Designing a helical minibinder for the electron transport protein SCO1/SenC

The site on this gammaproteobacterial SCO1/SenC protein posed a problem of mixed chemistry. Nonpolar side chains lay among acidic and basic ones, so a binder had to cover greasy surface without stranding the charges beside it. The starting design was a 65-residue minibinder that met the site with two helices. All structures and binding outcomes described here were computed, and none was measured.

Target sequence: MKQWLQISSVILMLALSGQAYAEDGKASLPDDSIYHLNSEWVTQDEQTINIQSLSGKQQVVSLIYTHCMHTCPTIVATMQNIEKKLPQDVLDNTEFVLISLTPASDTAKVLKEFAEKRKLNPERWTLLTGDKQDVRSLAMALNIRYKKSEDNEVAHSNVFTLLDEQGRIVFQEVGDINKVDETVAKIVSR

Starting binder: VRIRELLKRLDQFSEKVYEQMLEEMQNMSNTDDPEKRKEYLRFFLRFQKILKRMRAILEKMEKAA

Predicted starting complex, target first:
Amino acid sequence: MKQWLQISSVILMLALSGQAYAEDGKASLPDDSIYHLNSEWVTQDEQTINIQSLSGKQQVVSLIYTHCMHTCPTIVATMQNIEKKLPQDVLDNTEFVLISLTPASDTAKVLKEFAEKRKLNPERWTLLTGDKQDVRSLAMALNIRYKKSEDNEVAHSNVFTLLDEQGRIVFQEVGDINKVDETVAKIVSR
Amino acid sequence: VRIRELLKRLDQFSEKVYEQMLEEMQNMSNTDDPEKRKEYLRFFLRFQKILKRMRAILEKMEKAA
């Protein structure tokens, strides 16, 4: 009952705004594209980009933090193995994105050092940090739960997401290095 | 007018809605209808856009004070 009252209030506010997201000129992005978040991010090279600039290529995306001892090494390694196994014509249309869950500690410089230490290819890999609120909104749009534990450890799903060229979620998978061949086949067969 | 209080209430309201939406999406995520999850995503994106507009307006009003 409380949920219905809050949802009803949001629907009413949408109607009262007079711009209930019914814009005629927005045909370039599907209504389920996460690029509608329209958020700004800072890259590992200290460049500010809008999330919509990722349009045009498919994106393999994961949320991480650089002090992750257990799950982040596995998912990054899985993404690197996908990169190595993709056929060149698919790879030329594919980029890899890591987004920090802990932007206060993961500055652009920290992300740059992380990328260099792991030898991520700078031509295809982008690492992003941003505002805490934008990180939360992105995690919610990707249906990725994360919580800050009592020891500053961040609990999150060990999941990566394939976004199509317009920012729609194609699929999401748990990082598993033993399933890379399956994942590559799924990406190629899109 | 207490614009700072309105900003705080807006943030608290958005947090509560976001947590409820995330919990509902997680409860549906395993075997649920993919179209229903797309509908939740569409609603979330509209909701988030409106909250950002409201917050931007309130912040401009606060600066003008």

In the starting model, Y18 on binder helix 1 lay against target R136 and M140, while binder E15 paired with target R136. On helix 2, L41, F44 and L45 covered a patch that included target L37, M140 and A141. Each step below made substitutions in the binder and was compared with the running best.

The first step combined F13E in helix 1 with Q48F in helix 2 and was predicted to impair binding. F13 had only grazed target V10, and Q48 had rested on target L37. The variant could not be placed on the target with confidence, so there were no new contacts to show which substitution was responsible.

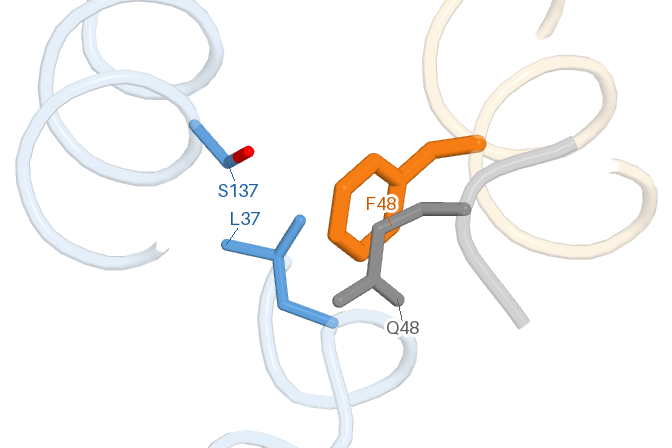
Q48F is shown near target L37 and S137, with the old side chain in gray, the new one in orange and target residues in blue. In every panel, a dashed line is a polar contact in that particular model; some don't hold up in repeat predictions, and the text doesn't count them.

Next came K16Y and E23Q in helix 1 with L45H in helix 2, a set disfavored by the calculation. Again no reliable binding arrangement emerged. Of the original residues, only L45 had steadily touched the target, at D32, H36 and L37. Replacing that leucine with a polar ring was a plausible cause, though it was not tested alone.

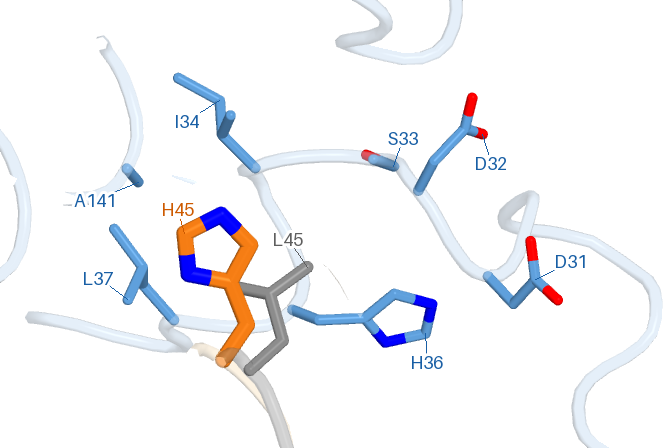
L45H, with the variant laid onto the earlier pose, is shown among target D32, H36, L37 and their neighbors.

K52R, in helix 2, left predicted binding about the same. The binder shifted, but arginine reproduced the lysine's salt bridge to target D134 and its hydrogen bond to the backbone of target L37. Either long, positive side chain apparently served, and lysine was retained.

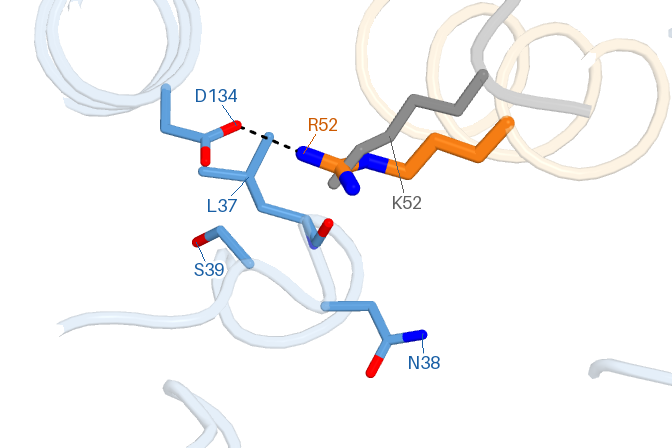
K52R is shown with target L37, N38, S39 and D134.

Pairing F13S in helix 1 with R55K in helix 2 made no clear difference to the prediction. Serine gave up the phenylalanine's marginal contact with target V10, and lysine brushed target Q133 as arginine had. The binder moved, but neither position seemed to bear much load, and the starting design remained the running best.

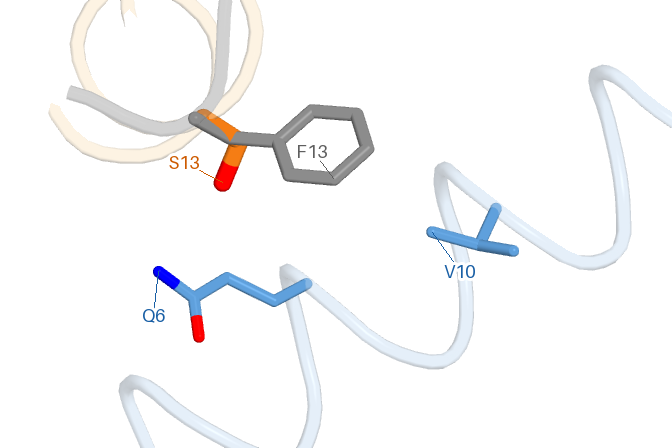
F13S is shown near target Q6 and V10.

The single substitution Q48D, in helix 2, was predicted to boost binding. Where glutamine had leaned on target L37, the shorter aspartate formed a hydrogen bond with target S137. The binder also repositioned, bringing its L45 against target I34. A carboxylate is a good acceptor for a serine hydroxyl, and this match probably helped seat the helix. The variant became the running best.

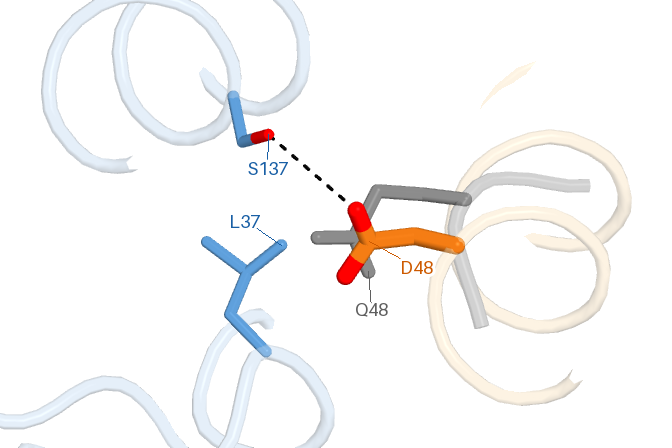
Q48D is shown with target L37 and S137.

With F13Y and E23Y, both in helix 1, expected binding was essentially unchanged. In the running best, F13 lay against target V10 and L14, whereas tyrosine met target I7. Position 23 found no lasting partner as either residue. One nonpolar contact appeared to have been traded for another, and neither tyrosine was kept.

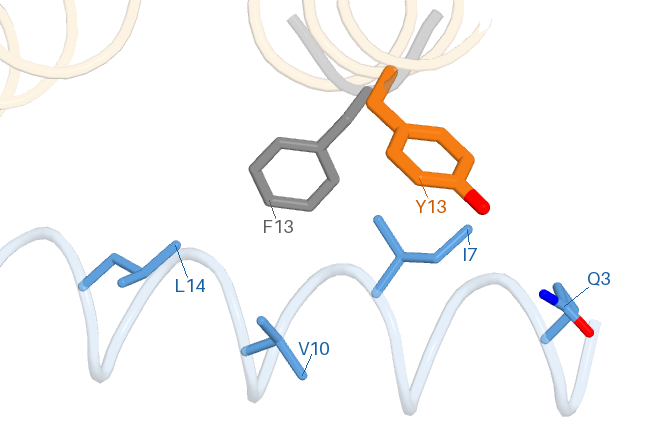
F13Y is shown with target Q3, I7, V10 and L14.

The variant carrying Q20S in helix 1 and R42N in helix 2 was expected to be a weaker binder and was discarded. Serine lost a faint contact with target I7. Asparagine still touched target D31, but it lacked the arginine's salt bridge there and its contact with target D32. The pose changed as well, so the decline could not be assigned to the lost charge alone.

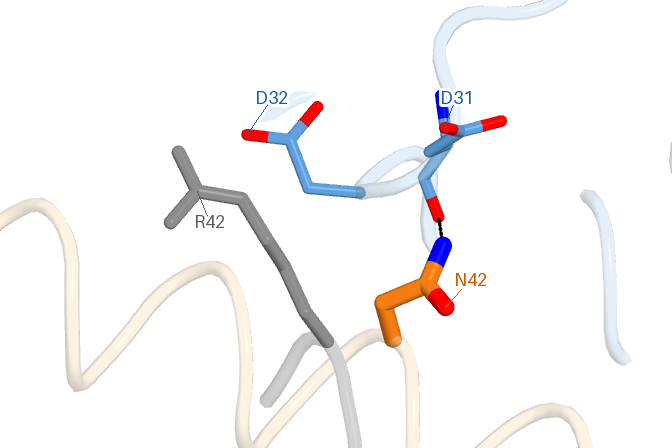
R42N is shown beside target D31 and D32.

Q20N in helix 1 and K38Q in helix 2 together had little effect on predicted binding. Asparagine settled against target Q6, and glutamine hydrogen-bonded to target D32, which lysine had scarcely reached. Meanwhile binder L45 left target I34 and binder R53 left target Y21. Gains and losses may have cancelled, and the running best stood.

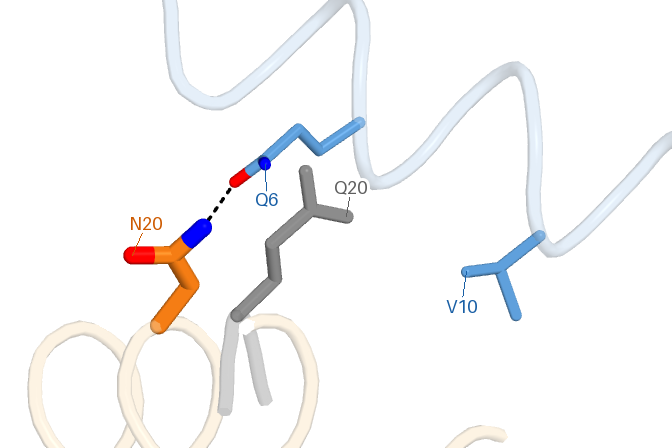
Q20N is shown near target Q6 and V10.

R42A and L51N, both in helix 2, were neutral in the calculation and were not adopted. Alanine touched target D31 without a salt bridge, and asparagine lost the leucine's slight contact with target L14. As the binder shifted, its M25 left target M140 and its L45 left target I34. Since even alanine was tolerated at position 42, the salt bridge seemed dispensable, and its loss was unlikely to be the whole explanation for the Q20S and R42N result.

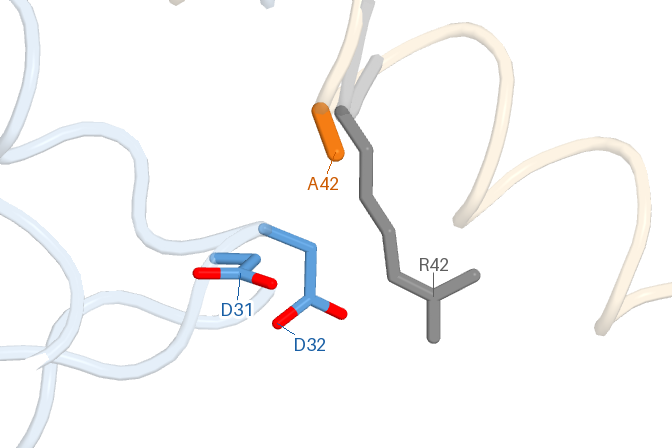
R42A is shown beside target D31 and D32.

The next step joined L22Y in helix 1 to R42K and R46K in helix 2, and was predicted to improve binding. Leucine had touched only target M140. Tyrosine kept that contact, extended to target Y146 and K147, and hydrogen-bonded to the Y146 backbone. Binder K42 lay against target D31 and D32 without a salt bridge, while position 46 still had no steady partner. In the adjusted pose, binder F13 met target I7 and I11, and binder R53 left target Y21. The tyrosine, offering both a broad ring and a hydroxyl, was the likeliest contributor, but it was not isolated. All three substitutions were carried forward.

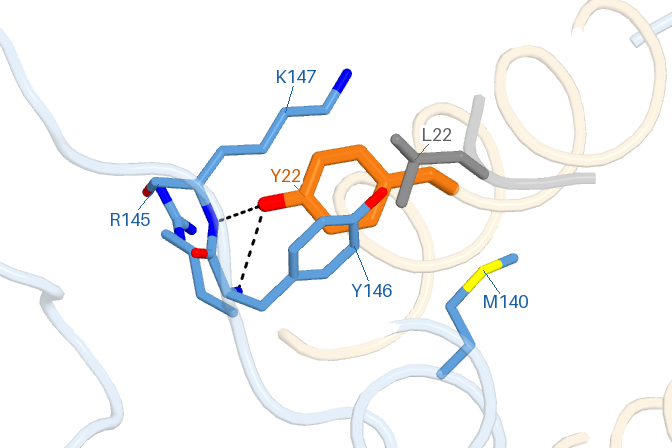
L22Y is shown with target M140, R145, Y146 and K147.

F13E in helix 1, now accompanied by F43A in helix 2, was favored by the calculation, and both entered the running best. Glutamate abandoned the ring's contacts with target I7 and I11, while alanine touched target W4 as phenylalanine had. These contacts did not explain the gain. The result did show that E13 could be accommodated, which cast suspicion on Q48F in the first step, although the surrounding sequence had since changed.

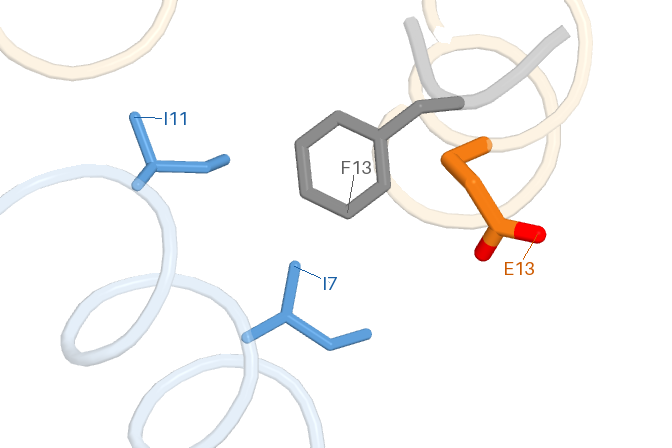
F13E is shown near target I7 and I11.

Combining E15A in helix 1 with K52R in helix 2 was predicted to diminish binding sharply, and the pair was rejected. Alanine could not maintain the salt bridge to target R136. Binder Y18 also lost target R136, binder E19 lost its salt bridge to target K147, and binder Y22 lost target Y146. Arginine at position 52 still paired with target D134, with its hydrogen bond going to target S137 in place of the L37 backbone. Because K52R alone had been neutral earlier, E15A was the probable cause, suggesting that this glutamate helped hold helix 1 in place.

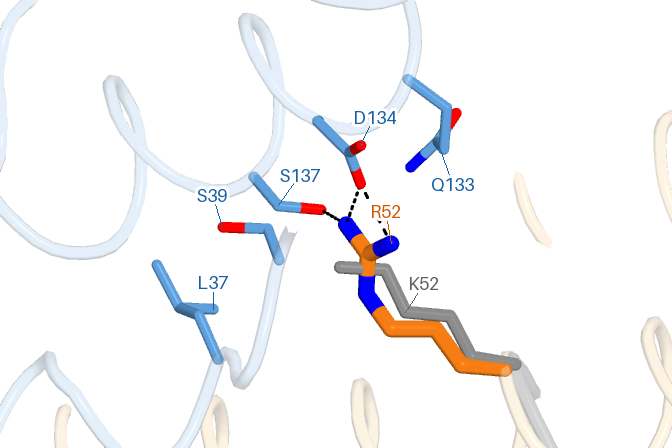
K52R is shown with target L37, S39, Q133, D134 and S137.

E39A and L51Y, both in helix 2, gave what was expected to be a stronger binder, and it became the running best. Neither position held a steady contact with the target before or after. Elsewhere, binder M25 gained target N143 and binder R53 regained target Y21, while binder I57 left target Q19. Any benefit was presumably indirect, and the contacts did not reveal its source.

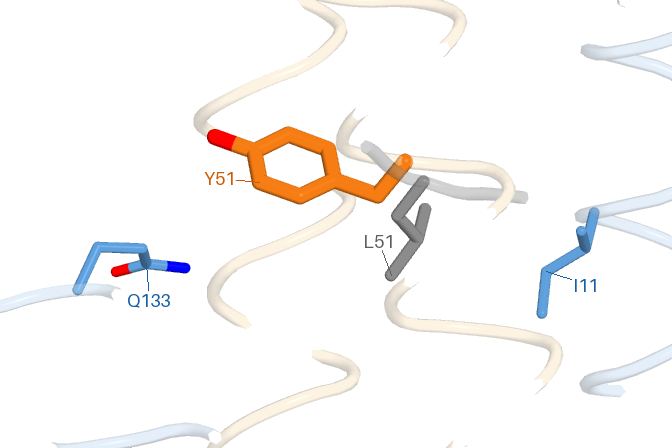
L51Y is shown near target I11 and Q133.

L45F and R53E, also in helix 2, were strongly disfavored by the calculation. Phenylalanine kept the leucine's partners and added target S33 and I34, while glutamate lost the arginine's contact with target Y21. The binder shifted, its Y22 moving from target Y146 and K147 to R145 and its E19 parting from target K147. The larger ring may have displaced the binder, though the charge reversal could also have been responsible. Neither substitution was kept.

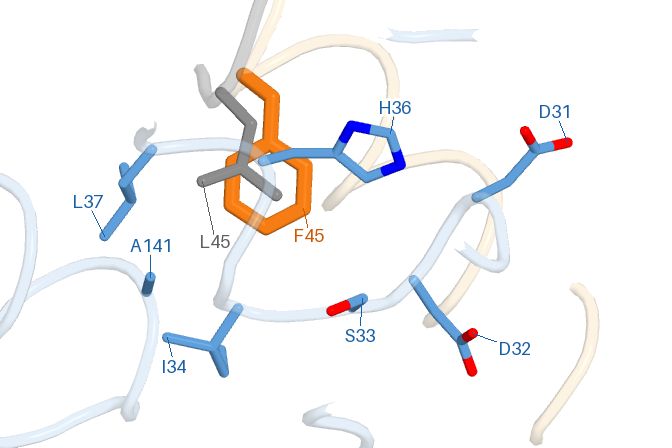
L45F is shown among target D31, D32, S33, I34, H36, L37 and A141.

S29E, in helix 1, produced no appreciable change in predicted binding. Serine had only skimmed target N143 and R145, whereas glutamate formed a salt bridge with R145. Binder Y22 and M25 also reached that arginine, and M25 met target I144. The new ion pair may have merely repaid the cost of removing water from its charges, and serine stayed.

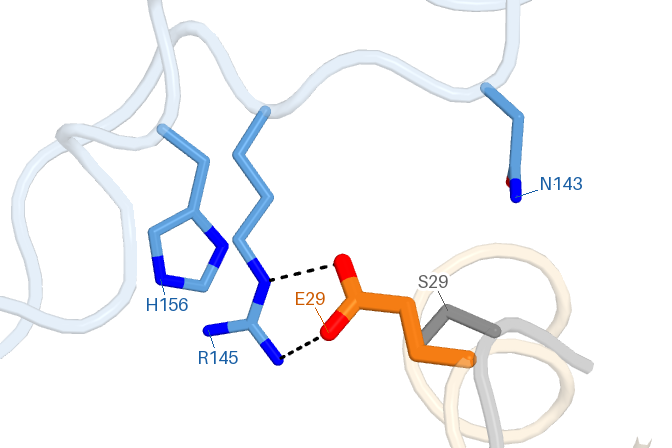
S29E is shown with target N143, R145 and H156.

V17G in helix 1 with D48S in helix 2 was predicted to impair binding severely. Valine had made no steady contact, and glycine hardly reached target I7. Serine lost the aspartate's hydrogen bond to target S137, only brushing that residue and L37. The binder shifted, its Y22 again exchanged target Y146 and K147 for R145, and the salt bridge from its E19 broke. Loss of the aspartate fitted the earlier Q48D result, but glycine also tends to destabilize helices, so both may have contributed.

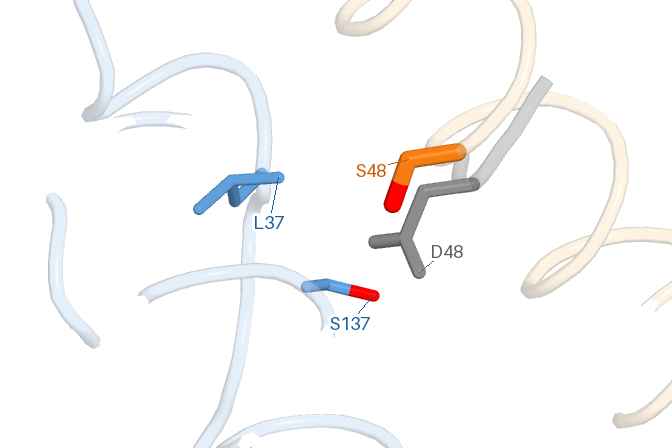
D48S is shown with target L37 and S137.

The best design overall was therefore the one obtained with E39A and L51Y, which also carried F13E, L22Y, R42K, F43A, R46K and Q48D. It was predicted to bind far better than the starting design, with a confidently modelled interface.

Final binder: VRIRELLKRLDQESEKVYEQMYEEMQNMSNTDDPEKRKAYLKAFLKFDKIYKRMRAILEKMEKAA

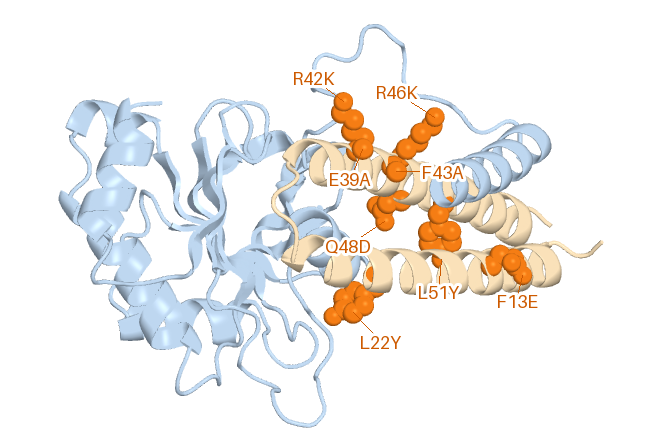
The final complex is shown with the target in pale blue, the binder in pale orange and side chains that differ from the start as orange spheres.

Taken together, the predictions favored a nonpolar center bordered by well-matched polar groups. Binder Y18, M25, L41, F44 and L45 covered the surface around target L37, M140 and A141, and a tyrosine at position 22 extended that cover to target Y146 and K147. Around this center, the favored design had acidic residues at binder positions 15 and 19 facing target R136 and K147, an aspartate at 48 for target S137, and a long basic residue at 52 for target D134. Of the retained substitutions, only Q48D was tested alone.

The predictions argued against removing the carboxylate at binder position 15 or 48, placing histidine or phenylalanine at 45, reversing the charge at 53, or putting glycine at 17, although each warning came from a combined change. Salt bridges from positions 29 and 42 offered little evident advantage, and position 13 did not need an aromatic ring. The largest predicted losses all coincided with binder E19 and Y22 slipping from target K147 and Y146, so the calculations favored keeping those contacts over adding new ones.